The starting design is a nanobody that sits against the strands and adjoining loops of its target, a polyketide cyclase.

Target sequence: MTNDSAVALAVALRDAHFGLKALARDWAQSAPPGSVRSREALGPTWQYGDLPDRAAYLDGQALELAGGLTLTVRLAVDFAAGGTDLLAAVTVEDEEGNLAELLSTGPEEFPAGAAELADGIGRCLARLNELDLPAALR

Starting nanobody: QVQLVESGGGLVQAGGSLRLSCAASGSTSLIFYMGWYRQAPGKERELVAAISSTGRYTYYADSVKGRFTISRDNAKNTVYLQMNSLKPEDTAVYYCAAILVFADFQYWGQGTQVTVSS

Predicted starting complex, target first:
Amino acid sequence: MTNDSAVALAVALRDAHFGLKALARDWAQSAPPGSVRSREALGPTWQYGDLPDRAAYLDGQALELAGGLTLTVRLAVDFAAGGTDLLAAVTVEDEEGNLAELLSTGPEEFPAGAAELADGIGRCLARLNELDLPAALR
Amino acid sequence: QVQLVESGGGLVQAGGSLRLSCAASGSTSLIFYMGWYRQAPGKERELVAAISSTGRYTYYADSVKGRFTISRDNAKNTVYLQMNSLKPEDTAVYYCAAILVFADFQYWGQGTQVTVSS
């Protein structure tokens, strides 16, 4: 039972990783020719920082666009004492560091290691796949 | 971009209290944690307290546990540090900081001076 929950979470994170890659590819393919210069994975990776008793799992994709813009889709899972937070977001940033948020799920709380977290990750991916990027960039 | 504005610093007698505030604006939906660092002259900056955006995780340095309380008001995107039983060794510039989801960036306020006299 505990092993089944761990496998479900691992599979959800794996599916999100490949889902983010597919999403970035589909966005690049739908863009005008020459408007996407590169794509790059931003994970998966772990980050720890200065705070004890937590670790963040991060995954994402970045598209370098013409005109010096960077489009980024990110999924973050913050495993912490007292609960786990889940967030997905899409941002665009210019060369001057000005950042606009195109989509954010906002942090959603889960009990650590719960099967609901795996389902939440799936919902984040579904929400990301609903974004109409050409309309959001207009 | 996230902008952080601190307030509430000042001069206080040992044993007294102060409440620091940090208001965040801009792209605040990406913030996982807000917290307070402090730096006394000639010393390294240290993390004092932090709170998650949902409020469920809190952290306190051992030197302030039981005396300081961090809290947040999400409607105002504001974090508070209630500092009680202040000691001269709490004298420092206190910086509000925001830790984004991806830990690639930290945003910092300008700092507010807290001076605790004997």

Numbering runs sequentially along each chain rather than following an antibody scheme. All structures and outcomes here come from computation, with no affinity measured.

In the binder's CDR1, Phe32 lies on the target's strands and Tyr33 hydrogen-bonds to target Arg54 and Asp78. CDR2 reaches target Leu51, Pro52 and Glu109, while CDR3 meets target Gln47, Arg74 and Leu87. Each round makes substitutions in the best binder so far, called the template.

## Round 1

True or false: Ser29 to Thr, Tyr59 to Trp and Phe102 to Asp would cost some binding? Ser29 hydrogen-bonds to target Glu101, Tyr59 covers target Leu51 and Pro52, and Phe102 rests on target Arg74.

True, predicted binding falls. Thr29 and Trp59 keep the old contacts, and Asp102 gains a salt bridge to target Arg74. The contacts do not explain the loss, though stripping water from a carboxylate may be costly.

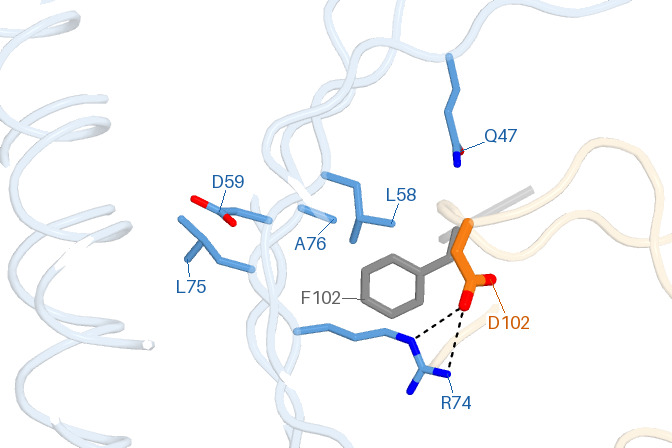
Phe102 to Asp near target Gln47, Leu58 and Arg74, with the old side chain gray, the new one orange and target residues blue. The close-ups each come from a single predicted structure, whose polar contacts are dashed; the text goes by what most predictions agree on, which may be fewer bonds.

## Round 2

Is a variant with Tyr59 to Phe and Phe105 to Lys at least as good as the template? Tyr59 lies against target Leu51 and Pro52, while Phe105 has no settled partner.

Yes, it is predicted to match the template, which stays. Phe59 keeps the same packing, suggesting the hydroxyl is dispensable, and Lys105 forms a salt bridge with target Glu93.

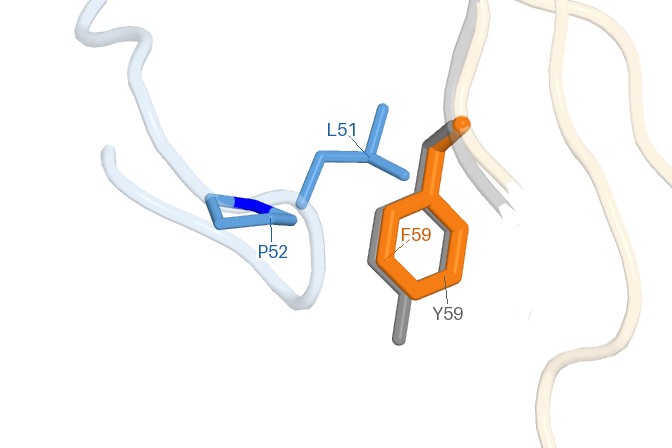
Tyr59 to Phe beside target Leu51 and Pro52.

## Round 3

Would Phe32 to Tyr and Arg56 to Lys strengthen the grip? Phe32 contacts target Ala76, Asp78, Leu87 and Pro107. Arg56 bonds to the target's Gly82 backbone and pairs with its Glu109.

No, the modelled grip is much weaker. Tyr32 keeps only target Asp78, and Lys56 retains the salt bridge but loses the backbone bond. A hydroxyl may suit this largely nonpolar patch poorly, but either substitution could be responsible.

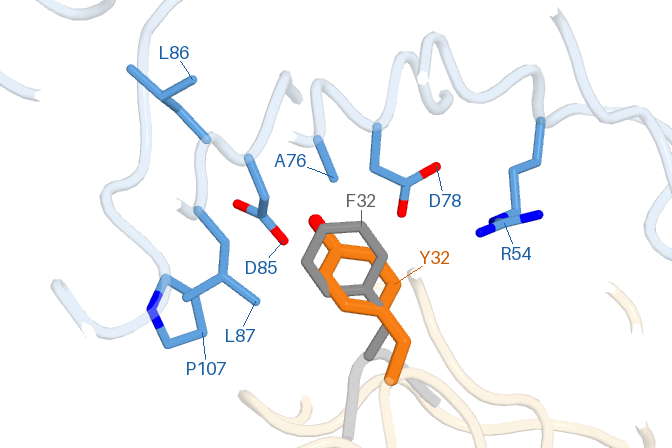
Phe32 to Tyr among target Ala76, Asp78, Leu87 and Pro107.

## Round 4

With Tyr33 to Arg, Ala50 to Met and Thr54 to Leu, would the binder lose grip? Tyr33 bonds to target Arg54 and Asp78, Ala50 touches target Leu51, and Thr54 meets target Glu109.

Yes, its grip is expected to loosen. Arg33 pairs with target Asp78 and Asp85 but sits near the positive target Arg54, and binder Tyr57 loses its contacts. Repulsion and lost packing may outweigh the new salt bridges.

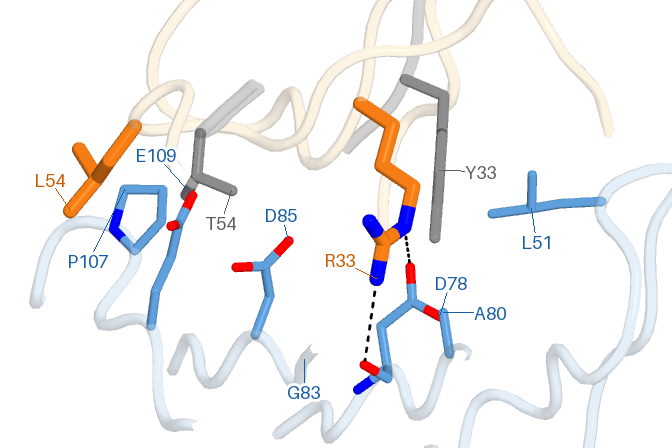
Tyr33 to Arg and Thr54 to Leu, with target Asp78, Asp85 and Glu109.

## Round 5

Are Leu30 to Val and Tyr57 to Phe together a gain or a loss? Leu30 grazes target Ala89, Thr91 and Leu99. Tyr57 contacts target Leu51 and Ala80 and hydrogen-bonds to the target's Pro52 backbone.

Seemingly a loss, as computed. Val30 remains peripheral, while Phe57 keeps only target Ala80. The missing hydroxyl plausibly anchors the ring against the target loop.

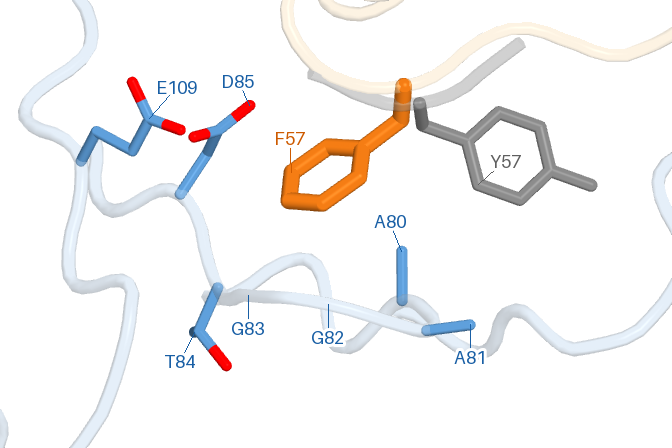
Tyr57 to Phe near target Ala80, Gly82 and Gly83.

## Round 6

Can you order Phe32 to Tyr, Tyr33 to Phe and Thr54 to Ser without worrying about binding? Phe32 covers the patch around target Leu87, Tyr33 bonds to target Arg54 and Asp78, and Thr54 touches target Glu109.

No, binding is predicted to drop. Tyr32 leaves its nonpolar partners and bonds to target Asp85, Phe33 cannot make the old hydrogen bonds, and Ser54 hardly reaches the target. Each could contribute.

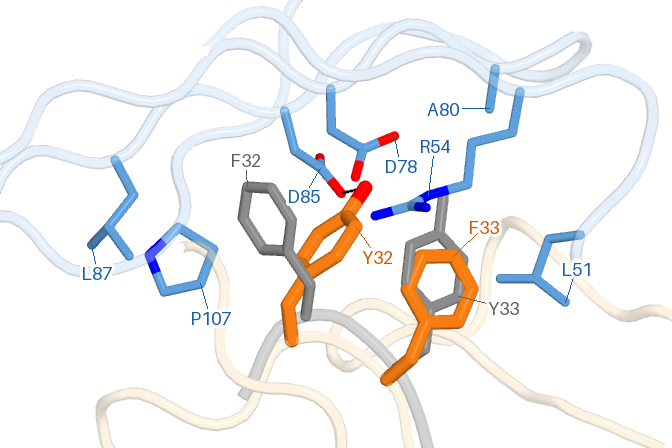
Phe32 to Tyr and Tyr33 to Phe, with target Arg54, Asp78, Asp85 and Leu87.

## Round 7

True or false: Phe105 to Lys alone would cost some binding? Phe105 makes no lasting contact with the target.

False, predicted binding is retained, and the template stays. Lys105 pairs with target Glu93, an attraction perhaps offset by competition from water.

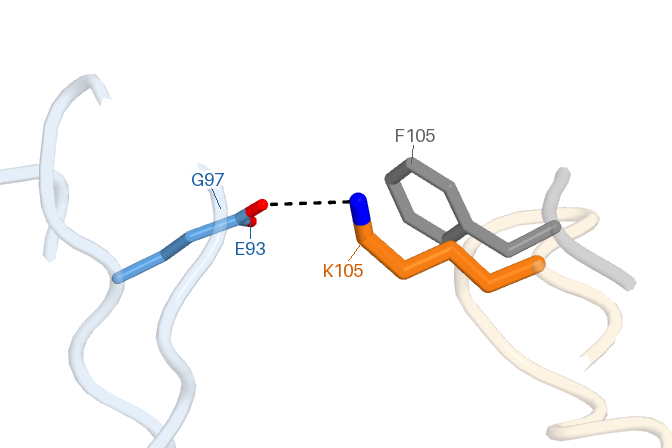
Phe105 to Lys near target Glu93 and Gly97.

## Round 8

Does a variant with Ser27 to Tyr, Tyr33 to Asp and Arg56 to Ser at least equal the template? Ser27 brushes target Leu99, Tyr33 engages target Leu51, Arg54 and Asp78, and Arg56 holds target Gly82 and Glu109.

No, it falls short in the prediction. Asp33 pairs with target Arg54 but lies near the negative target Asp78, mirroring the conflict seen with arginine. Ser56 makes only faint contact. These costs probably exceed any benefit from Tyr27 settling on target Thr91, Leu99 and Glu101.

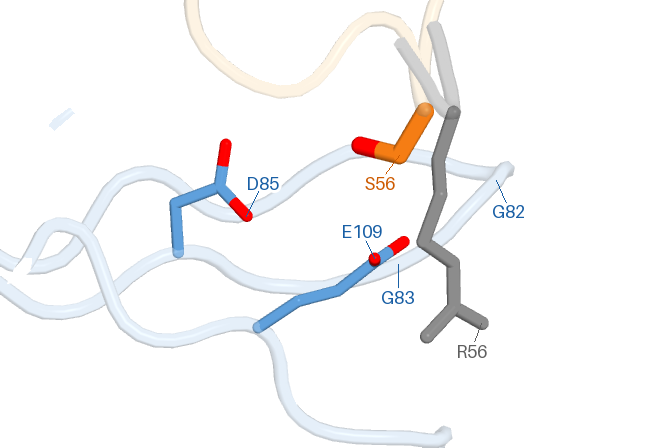
Arg56 to Ser near target Gly82, Asp85 and Glu109.

## Round 9

Would Thr54 to Gly and Ala103 to Trp strengthen the binder's hold? Thr54 rests against target Glu109, and Ala103 against target Gln47.

Yes, modelled binding strengthens, and both substitutions enter the template. Trp103 spans target Gln47 and Arg54, Gly54 nearly lets go of target Glu109, and binder Gln1 and Ser29 gain hydrogen bonds. The large indole may fill unused space, though its effect is not separated from the glycine's.

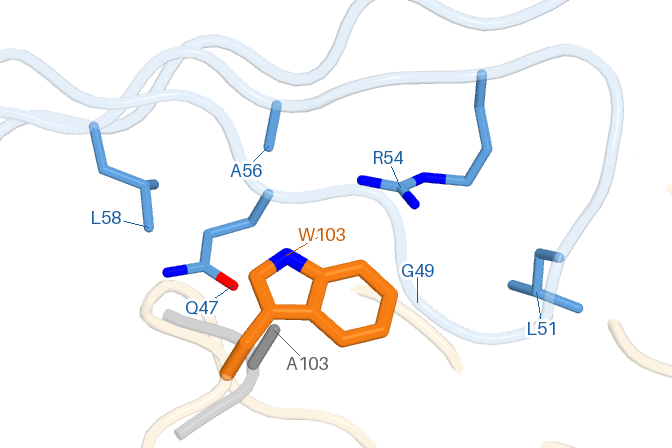
Ala103 to Trp among target Gln47, Leu51 and Arg54.

## Round 10

If Tyr33 to Leu were made, would the binder lose grip? Tyr33 nestles among target Leu51, Arg54 and Asp78, hydrogen-bonding to the charged pair.

Yes, the predicted grip loosens sharply. Leu33 still touches target Leu51 and Arg54, but loses target Asp78 and the hydrogen bonds. The bonds just gained by binder Gln1 and Ser29 also vanish. This lone substitution suggests that nonpolar bulk is insufficient here.

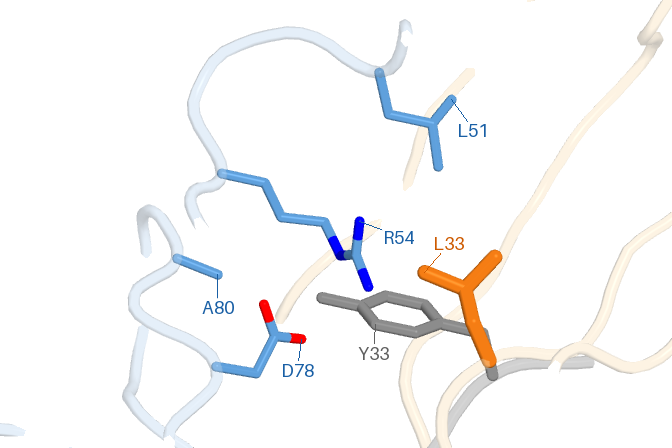
Tyr33 to Leu among target Leu51, Arg54 and Asp78.

## Round 11

Would you call Leu30 to Val with Val101 to Ala a gain or a loss? Leu30 skims the target's strands, while Val101 sits on target Ala76 and Leu87.

The prediction points to a loss. Val30 now leans on target Leu87, but Ala101 scarcely reaches its neighbours. The shorter side chain at 101 probably leaves nonpolar surface uncovered.

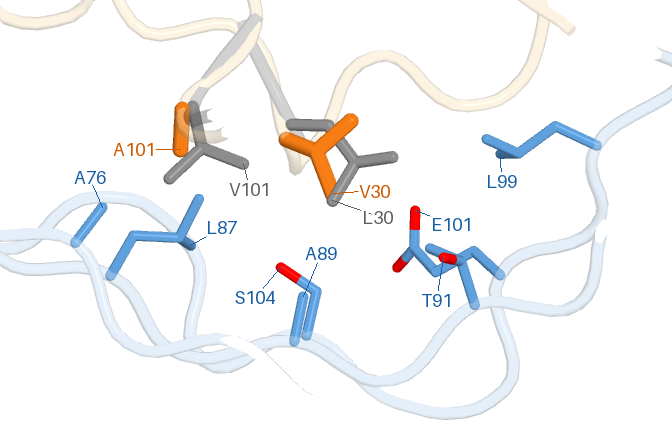
Leu30 to Val and Val101 to Ala, with target Ala76, Leu87 and Ala89.

## Round 12

Can you order Tyr57 to His and Phe105 to Glu without risking binding? Tyr57 engages target Leu51, Pro52 and Ala80, and in this template Phe105 touches target Glu93.

No, computed binding drops steeply. His57 trades the old contacts for backbone bonds to target Gly82 and Gly83, and binder Tyr33 loses its bond to target Arg54. Glu105 finds no stable partner, possibly repelled by target Glu93. Either substitution could drive the decline.

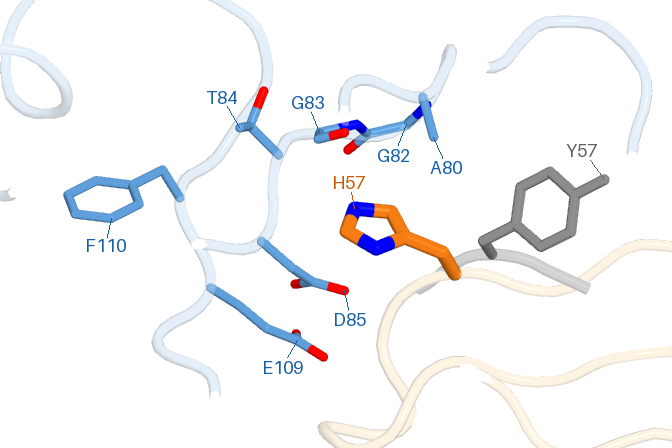
Tyr57 to His beside target Ala80, Gly82 and Gly83.

## Round 13

True or false: Leu30 to Ser, Gly54 to Lys and Arg56 to Val would cost binding? Leu30 lightly touches the target's strands, Gly54 grazes target Glu109, and Arg56 lies against target Gly82, Glu109 and Pro111.

True, and the predicted loss is large. The binder cannot be placed reliably on the target, so no contacts are available to explain it.

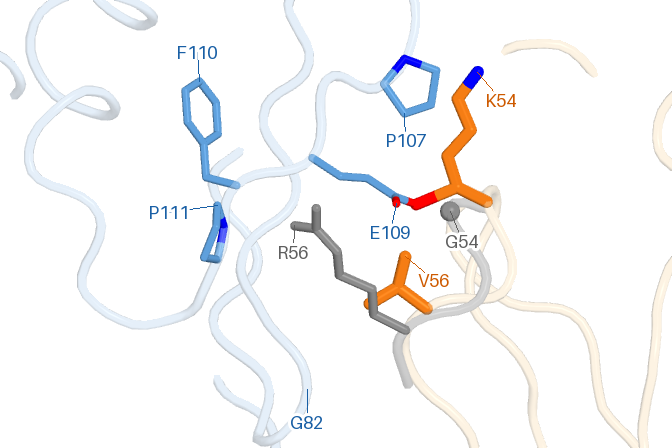
Arg56 to Val and Gly54 to Lys, with target Gly82, Glu109 and Pro111.

## Round 14

You need a binder as good as the template: does Phe102 to Leu with Phe105 to Lys clear that bar? Phe102 covers target Arg74, Leu75 and Ala76, and Phe105 meets target Glu93.

Yes, it is predicted to draw level, leaving the template unchanged. Leu102 contacts target Arg74, Ala76 and Leu87, while Lys105 pairs with target Glu93. An aliphatic side chain seems able to replace the ring at 102.

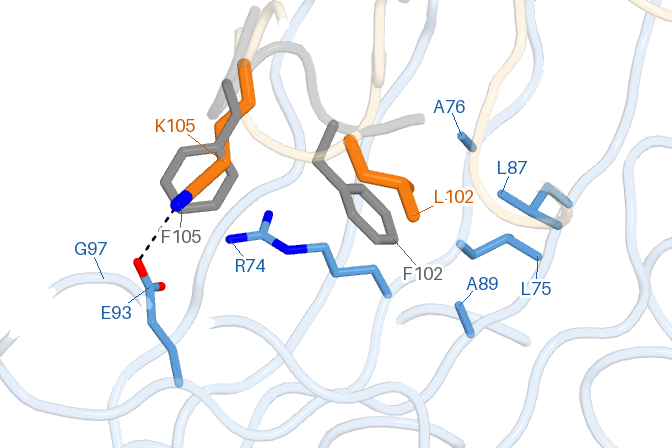
Phe102 to Leu and Phe105 to Lys, with target Arg74, Ala76, Leu87 and Glu93.

## Round 15

Would Arg56 to Gln, Tyr59 to Ile and Phe102 to Tyr tighten the grip? Arg56 touches target Gly82, Glu109 and Pro111, Tyr59 meets target Pro52, and Phe102 spans target Arg74, Leu75 and Ala76.

No, the modelled grip weakens. Gln56 gains hydrogen bonds to target Gly83 and Glu109, and Ile59 retains its partner, but Tyr102 keeps only target Arg74. Added polarity at 102 is a possible cause, consistent with the aspartate result, though neither is tested alone.

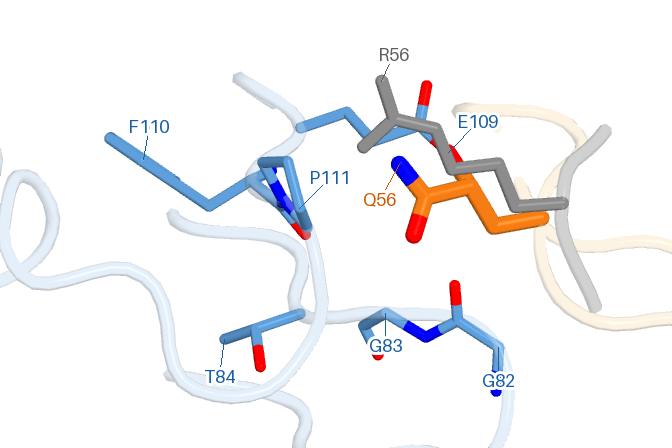
Arg56 to Gln near target Gly82, Gly83 and Glu109.

## Round 16

With Ser29 to Asn, Phe105 to Lys and Gln106 to Arg, would the binder lose grip? Ser29 bonds to target Glu101 and Ser104, Phe105 touches target Glu93, and Gln106 has no regular partner.

No, its grip is expected to tighten, and all three join the template. Asn29 keeps only a backbone bond to target Ser104, while Lys105 and Arg106 form salt bridges with target Glu93 and Asp50, respectively. Since Lys105 is neutral in earlier rounds, Arg106 is a plausible but unproven source of the gain.

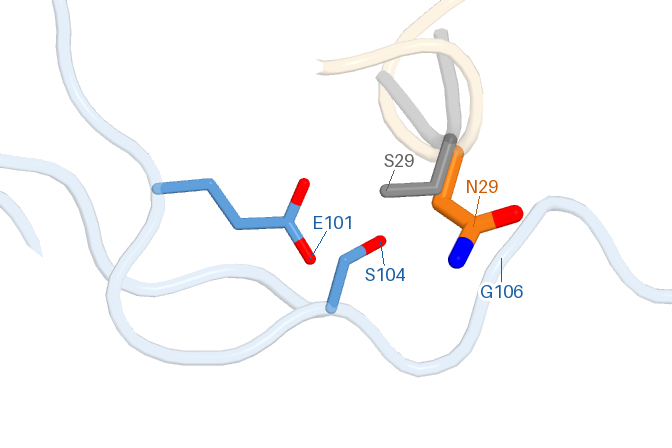
Ser29 to Asn near target Glu101 and Ser104.

## Round 17

Is Leu100 to Asn a gain or a loss, in your view? Binder Leu100 only brushes target Leu99.

Seemingly a gain in predicted binding, and it is carried forward. Asn100 has no persistent target contact, so direct interactions do not explain this. Elsewhere, binder Tyr37, Arg56 and Tyr57 gain contacts while Gln1, Asn29 and Phe32 lose some, suggesting that the binder settles differently.

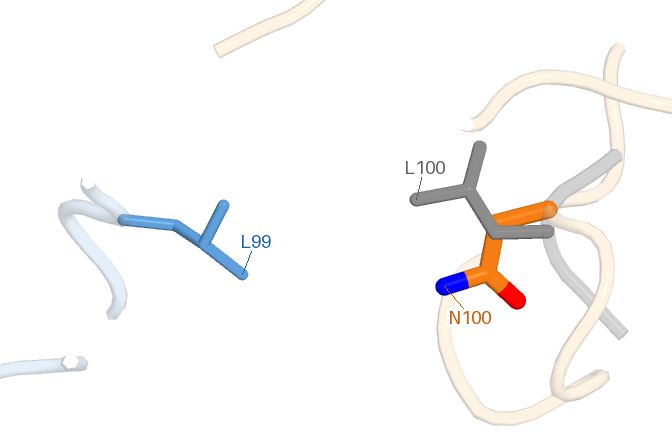
Leu100 to Asn beside target Leu99.

## Round 18

Can you order Asn29 to Ser, Ile99 to Thr and Asp104 to Asn without fear of losing binding? Asn29 bonds to target Glu101, Ile99 grazes target Leu51, and Asp104 forms a salt bridge with target Arg74.

Yes, predicted binding holds steady, and the template stays. Ser29 keeps the hydrogen bond, Thr99 has no firm contact, and Asn104 gives up the salt bridge, which therefore appears dispensable in this combination.

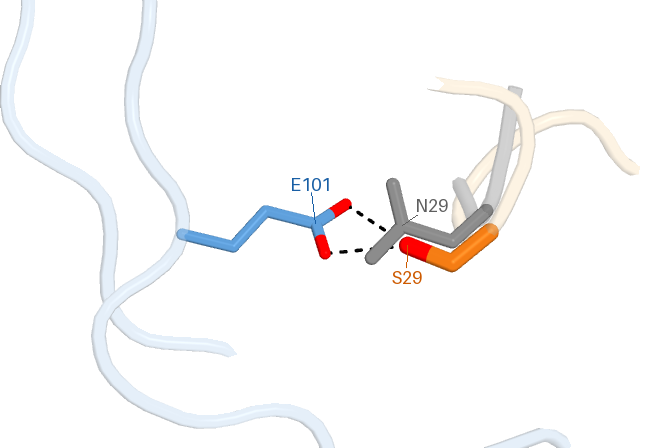
Asn29 to Ser beside target Glu101.

## The final design

The best design comes from round 17 and is predicted to bind far better than the start. It carries Ser29 to Asn, Thr54 to Gly, Leu100 to Asn, Ala103 to Trp, Phe105 to Lys and Gln106 to Arg.

Final sequence: QVQLVESGGGLVQAGGSLRLSCAASGSTNLIFYMGWYRQAPGKERELVAAISSGGRYTYYADSVKGRFTISRDNAKNTVYLQMNSLKPEDTAVYYCAAINVFWDKRYWGQGTQVTVSS

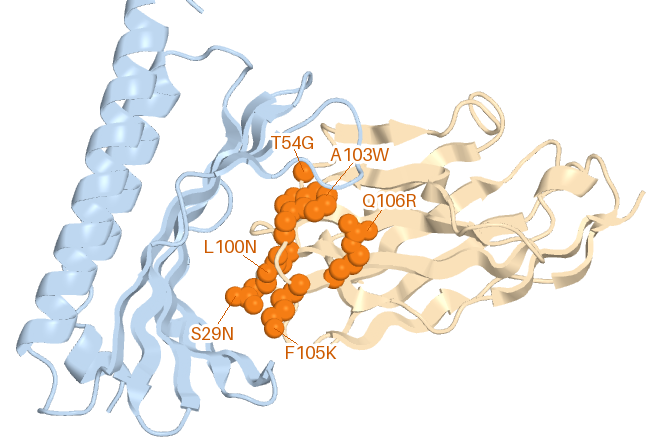
The final complex, with the target pale blue, the binder pale orange and side chains that differ from the start as orange spheres.

## What this target wants

The predictions most clearly favor tyrosine at binder position 33, where a neutral ring covers target Leu51 and a hydroxyl can serve the oppositely charged target Arg54 and Asp78. With evidence only from combined substitutions, they also favor keeping binder Phe32 on the strands, Tyr57 bonded to the target's Pro52 backbone, and Arg56 reaching target Gly82 and Glu109.

In CDR3, they favor nonpolar coverage: valine at 101, phenylalanine or leucine at 102, and tryptophan at 103, the last tested together with glycine at 54 in CDR2. Asparagine is preferred to leucine at 100. Positive side chains at 105 and 106 complement target Glu93 and Asp50, although a new salt bridge alone does not guarantee a predicted gain.

The predictions argue against charge or loss of the hydroxyl at binder position 33, replacing Tyr57, adding polarity at 32 or 102, and shortening the side chains at 56 or 101.